User: How can an antibody grip a surface where greasy side chains lie beside an arginine-rich helix? The target is a eukaryotic UBC core domain-containing protein, and the binder is an Fv.

Target sequence: MKNFFIYLVVLHLLGTFKLTLQFTEDYPNKPPTVRFVSRMFHPNIYADGSICLDILQNQWSPIYDVAAILTSIQSLLCDPNPNSPANSEAARMFSENKREYNRRVREIVEQSWTAD

Starting design: VH: EVQLVESGGGLVQPGGSLRLSCAASGFTFSNYLMNWVRQAPGKGLEWVGEIETKSYNYTTHYAESVKGRFTISRDDSKNSLYLQMNSLKTEDTAVYYCARDDYDDDGDNNTYGGFDPWGQGTTVTVSS VL: DIVMTQTPLSLSVTPGQPASISCKSSQSFNFFGVPYEPNWVLQKPGQSPQRLIYETSKRASGVPDRFSGSGSGTDFTLKISRVEAEDVGVYYCMQEFLRPTFGQGTKLEIK

Co-folded model of the target and the binder:
């Protein structure tokens, strides 16, 4: 089985976060596989870096390009979806202890600046 | 009344050391993250460092300009915050303030109240 | 570090007239759902700094309602609807989400 393309993308938000997009033979009929390489702490990001986001799953459309995917990921990062908890610890802190959540996010942002 | 009072400032030569103290009263000191902020003559405010509560293992963070030379500590039994300054440079000349991060460790986590209160400041002069 | 940039750095105002101070952060605080919003500090002549505005728009205790804060994203504004003599001093915006940083300060004087 062949992998067609793997792109490394860097998101420059408050921190610097790396992710990969892996495209298969079925793109654009199926979405690429998108995974964070950078360490993450977010309610909708799994421990392995995969992303719980509807347009990468059952709401995919062949019209979506890379820019649309990245825009949706940035929106998800800024506005966590309570209905898609991928990281139970992050989701619990986000809802129950926002100061501790913010401290953990601060650590992740600072680590993103020095990680390679 | 919530109050912070700095002390221990003075004149010191470059390469010298000085220890500042900050006495807290009127609130449960042990529940609050504490900060040091300085202001060089005629300049703006510059954050120096912070120290967390016991719940966060008294973790400290420092501005790059002072890291490795300054050490923040606290004694919750004495309601006191300290700044140990070593290897002092002329650019460390400033008024030093302590400030409380206005967030109670066992309180509502949705409020970011900034720094309140600030102390009156203590002056450190590093000069040959 | 997040750089906070204030404009203007100096402001001379006739009593009773409005004043406006802009603060721009080098990056947005809208990140991972963090509900962080910056604050404003006033240092009157010969005094230590004091909290003025927190969470963008909330006035600290004892701050008159002629002071208002607003903004979002990277752009924040402090306004004084009618400047009074007691308002002289240096105004700083600041953030404490990451390592705390302050704007350069805006010196407010009376004409």
């Amino acid at each position: 089985m062949k992998n067609f393309f793997i792109y490394l993308v860097v998101l420059h938000l408050l921190g610097t976060f790396k992710l990969t997009l892996q495209f298969t033979e079925d793109y654009p009929n199926k979405p690429p596989t998108v995974r964070f390489v950078s360490r993450m702490f977010h309610p909708n990001i799994y421990a392995d870096g995969s992303i719980c986001l509807d347009i990468l799953q059952n709401q995919w459309s062949p019209i979506y390009d890379v820019a649309a995917i990245l825009t949706s990921i940035q929106s998800l990062l800024c506005d966590p979806n309570p209905n898609s908890p991928a990281n139970s610890e992050a989701a619990r802190m986000f809802s129950e202890n926002k100061r501790e959540y913010n401290r953990r996010v601060r650590e992740i942002v600072e680590q993103s600046w020095t990680a390679d | 009344e919530v109050q912070l009072v700095e002390s221990g400032g003075g004149l010191v030569q470059p390469g010298g050391s000085l220890r500042l103290s900050c006495a807290a009263s009127g609130f449960t000191f042990s529940n609050y993250l504490m900060n040091w902020v300085r202001q060089a003559p005629g300049k703006g405010l510059e954050w120096v460092g912070e120290i967390e509560t016991k719940s966060y293992n008294y973790t400290t963070h420092y501005a790059e300009s002072v890291k490795g030379r300054f050490t923040i500590s606290r004694d919750d039994s004495k309601n006191s915050l300290y700044l140990q300054m070593n290897s002092l440079k002329t650019e460390d000349t400033a008024v030093y303030y302590c400030a409380r991060d206005d967030y109670d460790d066992d309180g509502d986590n949705n409020t970011y109240g900034g720094f309140d209160p600030w102390g009156q400041g203590t002056t450190v002069t590093v000069s040959s | 570090d997040i750089v906070m940039t204030q404009t203007p750095l100096s402001l001379s105002v006739t009593p009773g007239q409005p004043a406006s101070i802009s603060c721009k952060s080098s990056q947005s605080f809208n990140f991972f759902g963090v509900p962080y919003e910056p604050n404003w500090v006033l240092q009157k002549p010969g005094q230590s700094p004091q909290r003025l505005i927190y969470e963008t728009s909330k006035r600290a205790s004892g701050v008159p309602d002629r002071f208002s804060g607003s903004g979002s994203g990277t752009d924040f504004t402090l306004k004084i609807s009618r400047v009074e003599a007691e308002d002289v001093g240096v105004y700083y915006c600041m953030q404490e989400f990451l390592r705390p940083t302050f704007g350069q300060g805006t010196k407010l004087e009376i004409k």

Expert: It has to cover nonpolar groups while leaving charged ones paired or in water. Every structure and binding change discussed here comes from computation rather than experiment. Numbering runs sequentially along each chain, not by an antibody scheme. Each variant is compared with the reference, the best design so far.

User: What happens with phenylalanine in place of VH Tyr103 and glutamate in place of VL Phe32?

Expert: Predicted affinity falls sharply, and the variant has no reliable pose. In the reference, VH Tyr103 in CDR-H3 rests against target Arg99, while VL Phe32 in CDR-L1 nestles among target Phe17, Met40, Phe41, His42, Leu77 and Val105. A charge in that largely nonpolar pocket is probably costly, though the two mutations are not separated.

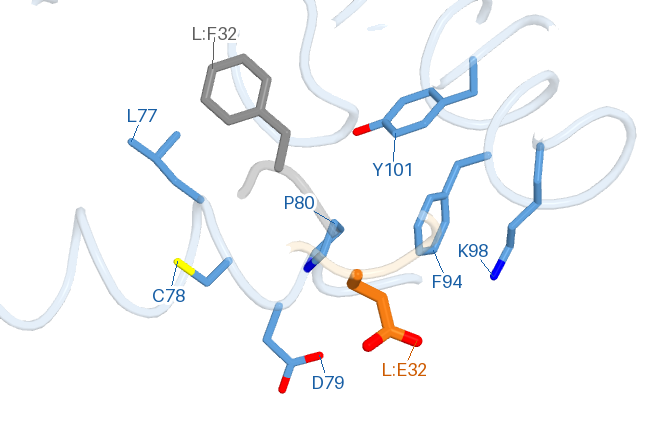
Glutamate (orange) in place of VL Phe32 (gray), overlaid on the reference pose near target Leu77, Cys78 and Tyr101 (blue). Throughout, dashed lines are the polar contacts of just the one model drawn; the text follows the consensus of the predictions, so the two can differ.

User: And arginine in place of VH Tyr56, in CDR-H2?

Expert: Predicted binding is essentially unchanged. Tyrosine lies against target Glu100 and Arg103 and hydrogen-bonds to both. Arginine forms salt bridges with target Glu100 and Glu107 but approaches the like charge of Arg103, so gains and losses may cancel. Tyrosine stays.

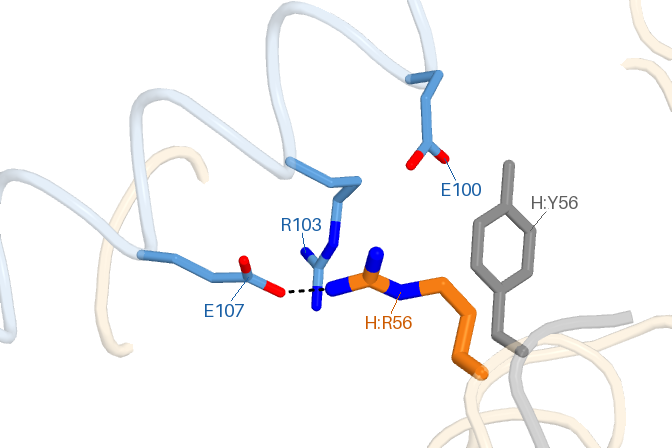
Arginine in place of VH Tyr56, with target Glu100, Arg103 and Glu107.

User: What about leucine in place of VH Tyr112, in CDR-H3?

Expert: Computed binding holds about level, and the reference stands. The ring touches target Arg99 and Asn102, whereas leucine finds no lasting partner. The salt bridge from VH Asp101 to target Arg99 also goes, so the contacts do not explain this tolerance.

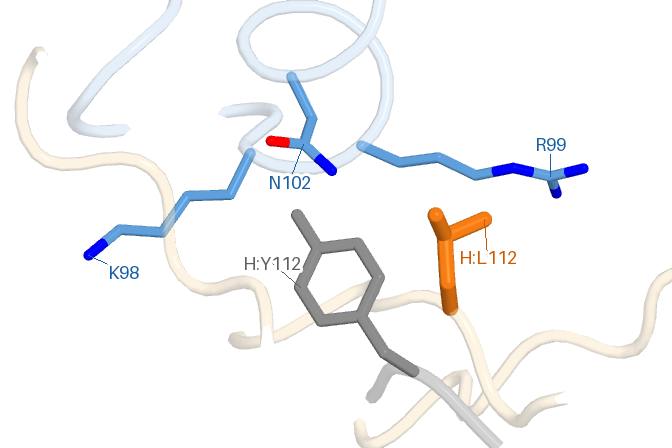
Leucine in place of VH Tyr112, with target Lys98, Arg99 and Asn102.

User: Suppose there is asparagine in place of VH Tyr112 and methionine in place of VL Leu98?

Expert: Predicted affinity is much the same, so neither is kept. Asparagine only grazes target Asn102. In CDR-L3, methionine retains leucine's contacts with target Leu14, Arg106, Val109 and Trp113 and adds Glu110, suggesting that a flexible nonpolar chain can do the same job.

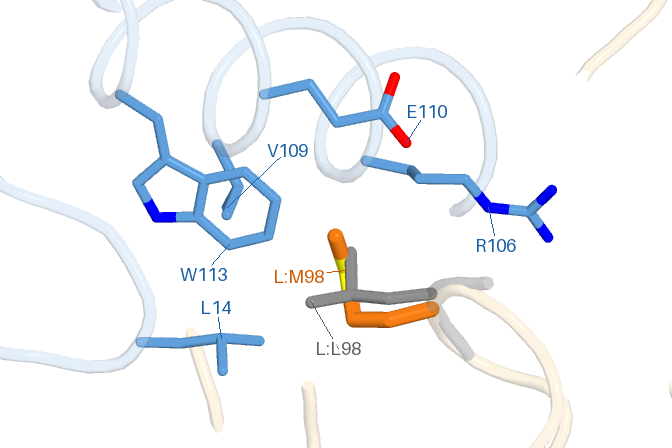
Methionine in place of VL Leu98, with target Leu14, Arg106, Val109, Glu110 and Trp113.

User: How about serine in place of VH Asn109 with leucine in place of VL Phe31?

Expert: Computed binding hardly moves, and the starting design remains the reference. VH position 109 only skims the target either way. In CDR-L1, phenylalanine touches target Leu13, Leu14, Phe17, Val105 and Val109, while leucine keeps just Leu13 and Leu14, so the ring's wider reach may be dispensable.

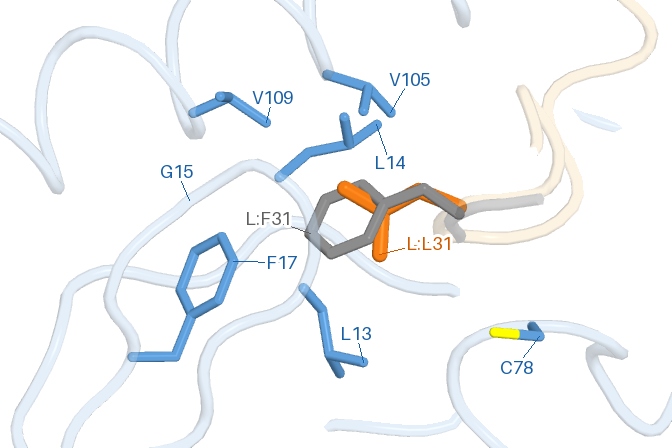
Leucine in place of VL Phe31, with target Leu13, Leu14, Phe17, Val105 and Val109.

User: And isoleucine in place of VL Phe31?

Expert: Predicted affinity rises, making this the reference. Isoleucine holds target Leu13, Leu14 and Phe17 but gives up Val105 and Val109, and neighbouring VL Phe32 loses target Phe41. Those losses do not explain the gain; perhaps a beta-branched side chain suits the loop's shape.

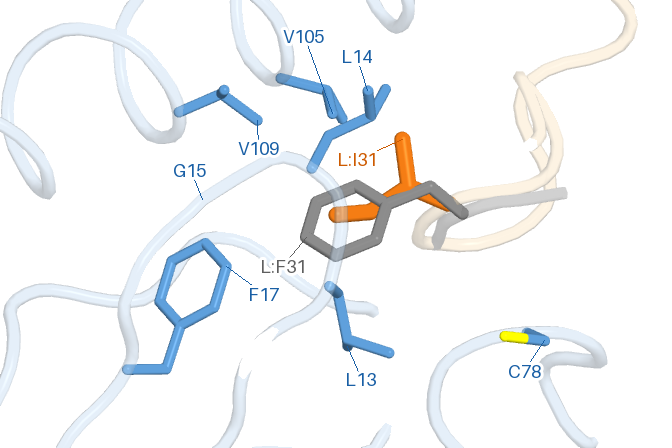
Isoleucine in place of VL Phe31, with target Leu13, Leu14 and Phe17.

User: What comes of isoleucine in place of VH Tyr56 plus leucine in place of VL Phe32?

Expert: This variant is expected to be a weaker binder and is dropped. Isoleucine loses tyrosine's hydrogen bond to target Glu100 and scarcely reaches Arg103. Leucine preserves the backbone hydrogen bonds to target Leu77 and Tyr101 but no longer meets Phe17 or Met40. An underfilled pocket is plausible, although either mutation could be responsible.

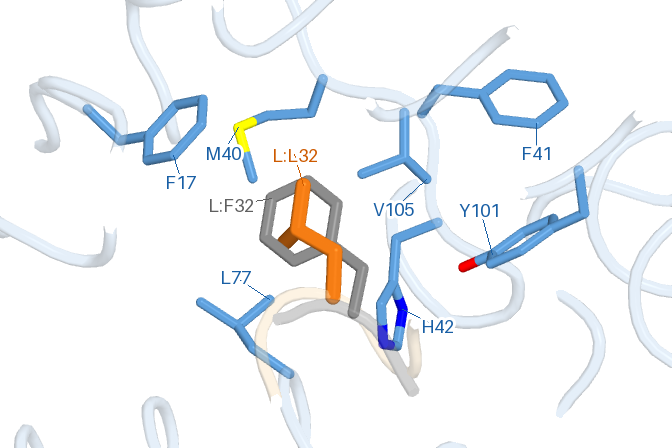
Leucine in place of VL Phe32, with target Phe17, Met40, His42, Leu77 and Val105.

User: What does valine in place of VL Phe32 do?

Expert: Computed binding goes down steeply, so phenylalanine stays. No dependable pose emerges, but valine is probably too short to span the pocket from target Leu77 to Phe17 and Met40 as the ring does.

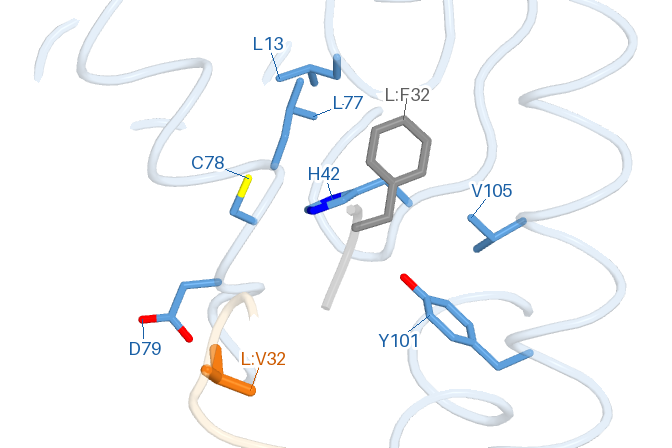
Valine in place of VL Phe32, overlaid on the reference pose near target His42, Leu77 and Val105.

User: And isoleucine in place of VL Gln27, also in CDR-L1?

Expert: Predicted affinity is lower, and glutamine is retained. Both side chains lean on target Leu14, so the greasier one gains no new partner. VL Ile31 slips away from target Phe17, but the contacts offer no firm explanation.

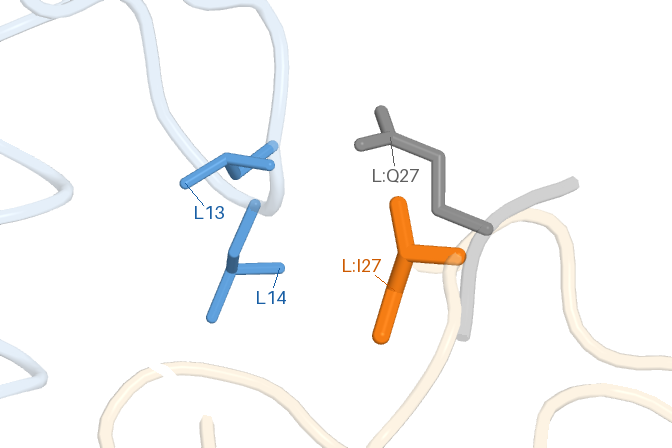
Isoleucine in place of VL Gln27, with target Leu13 and Leu14.

User: What about aspartate in place of VH Glu52, aspartate in place of VH Thr111 and methionine in place of VL Ser28?

Expert: Predicted binding is improved, and all three enter the reference. In CDR-H2, VH Asp52 keeps glutamate's salt bridge to target Arg103. VH Asp111 and VL Met28 lose their predecessors' faint contacts with target Asn102 and Leu14, respectively. Elsewhere, VH His61 now meets target Glu110, and VL Arg99 pairs with that glutamate and touches target Trp113, while VL Ile31 loses target Phe17. A small shift in docking may be what helps, but no single mutation can take the credit.

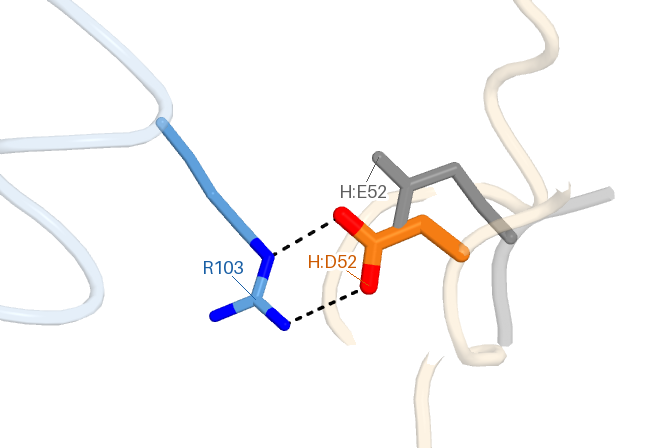
Aspartate in place of VH Glu52, with target Arg103.

User: How does tyrosine in place of VL Leu98 fare?

Expert: Predicted binding is reduced, so leucine remains. Tyrosine keeps target Leu14 and Arg106 but loses Val109 and Trp113, and VH His61 parts from target Glu110. Since methionine appears tolerated here, the bulky, rigid ring may be the difficulty.

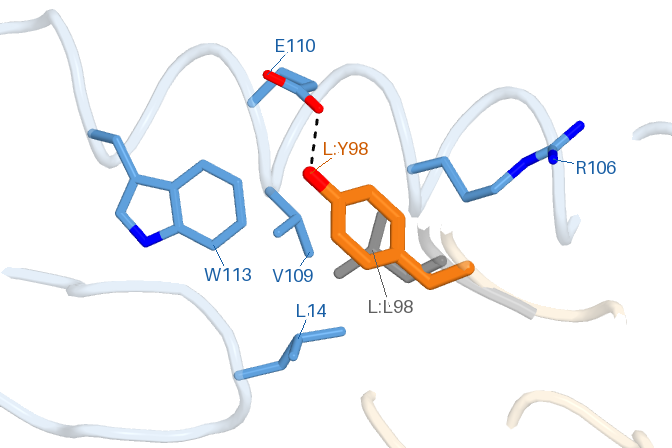
Tyrosine in place of VL Leu98, with target Leu14, Arg106, Val109 and Trp113.

User: And glutamate in place of VL Pro35 with aspartate in place of VL Glu96?

Expert: Computed binding goes up, and both are carried forward. In CDR-L1, VL Glu35 lies against target Lys98, as proline does, and adds a backbone hydrogen bond to target Asn102. Replacing proline frees a backbone NH, which could account for that bond. VL position 96, in CDR-L3, has no persistent target contact either way, but might contribute indirectly.

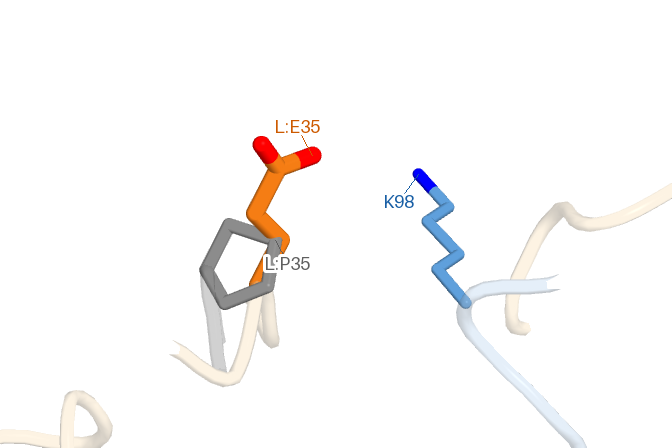
Glutamate in place of VL Pro35, with target Lys98.

User: What happens with tryptophan in place of VH Asn110, in CDR-H3?

Expert: Predicted affinity stays about where it is, and the mutation is not adopted. Contact moves from target Lys98 to Asn97, so the large ring seems merely to trade one polar neighbour for another.

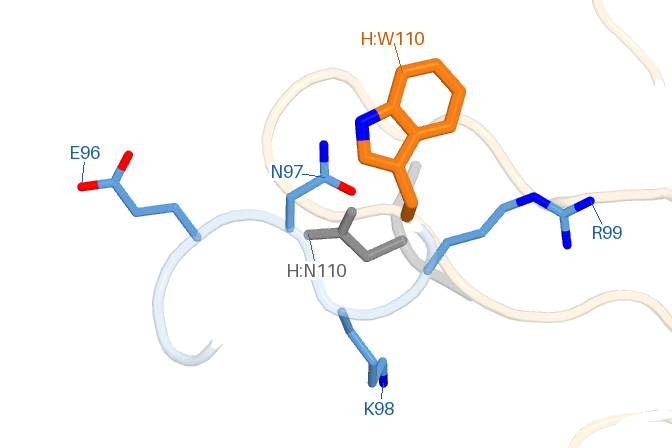
Tryptophan in place of VH Asn110, with target Asn97 and Lys98.

User: And tyrosine in place of VL Phe32?

Expert: A much weaker binder is expected, so the reference stands. Tyrosine hydrogen-bonds to the backbone of target Leu13 and reaches Val109, but leaves Met40 and His42. The hydroxyl probably forces the ring out of its preferred seat, at a cost the new bond cannot repay.

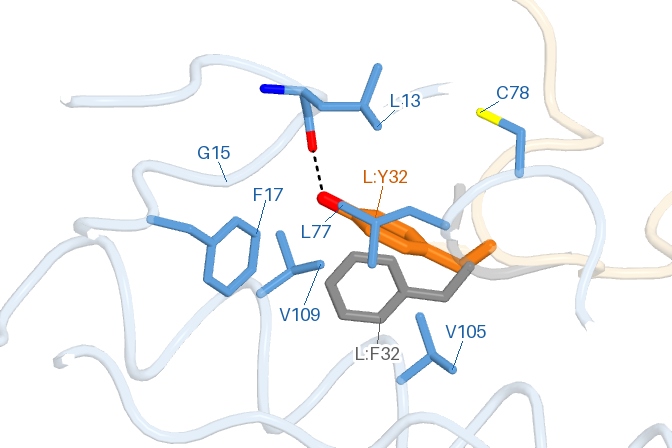
Tyrosine in place of VL Phe32, with target Leu13, Phe17, Leu77, Val105 and Val109.

User: Which design comes out best overall?

Expert: The current reference, whose predicted affinity is far higher than the starting design's. It carries VH Asp52 and Asp111, with VL Met28, Ile31, Glu35 and Asp96.

Final design: VH: EVQLVESGGGLVQPGGSLRLSCAASGFTFSNYLMNWVRQAPGKGLEWVGEIDTKSYNYTTHYAESVKGRFTISRDDSKNSLYLQMNSLKTEDTAVYYCARDDYDDDGDNNDYGGFDPWGQGTTVTVSS VL: DIVMTQTPLSLSVTPGQPASISCKSSQMFNIFGVEYEPNWVLQKPGQSPQRLIYETSKRASGVPDRFSGSGSGTDFTLKISRVEAEDVGVYYCMQDFLRPTFGQGTKLEIK

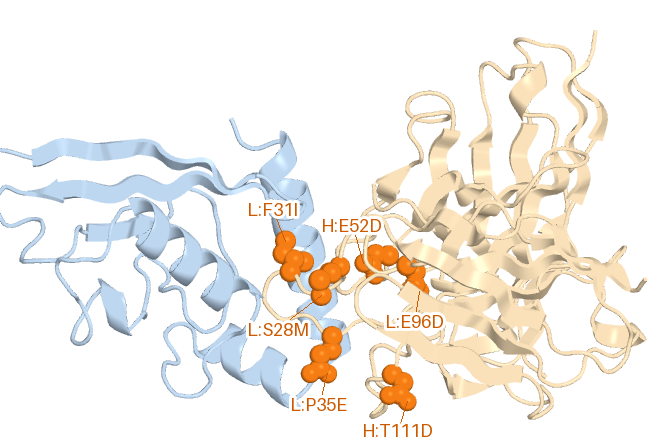
The final complex, with the target pale blue, the binder pale orange and the mutated side chains as orange spheres.

User: So what does this target want from a binder?

Expert: The predictions most clearly favor phenylalanine at VL 32, seated among target Phe17, Met40, His42, Leu77 and Val105, with backbone hydrogen bonds securing its loop. Nearby they favor aliphatic side chains, VL Ile31 and Leu98, against target Leu14.

Along the helix, the modelled interface matches charges: VH Glu50 pairs with target Arg106, VH Asp52 and Asp105 with target Arg103, VH Asp101 with target Arg99, and VL Arg99 with target Glu110. VL Glu35 adds a backbone hydrogen bond, though its benefit, like that of VH Asp52, is never isolated. VH positions 110 and 112 appear more forgiving.

The predictions disfavor valine or tyrosine at VL 32, and probably glutamate or leucine there too, along with tyrosine at VL 98 and isoleucine at VL 27. They favor a close nonpolar fit bordered by complementary charges over simply adding bulk or grease.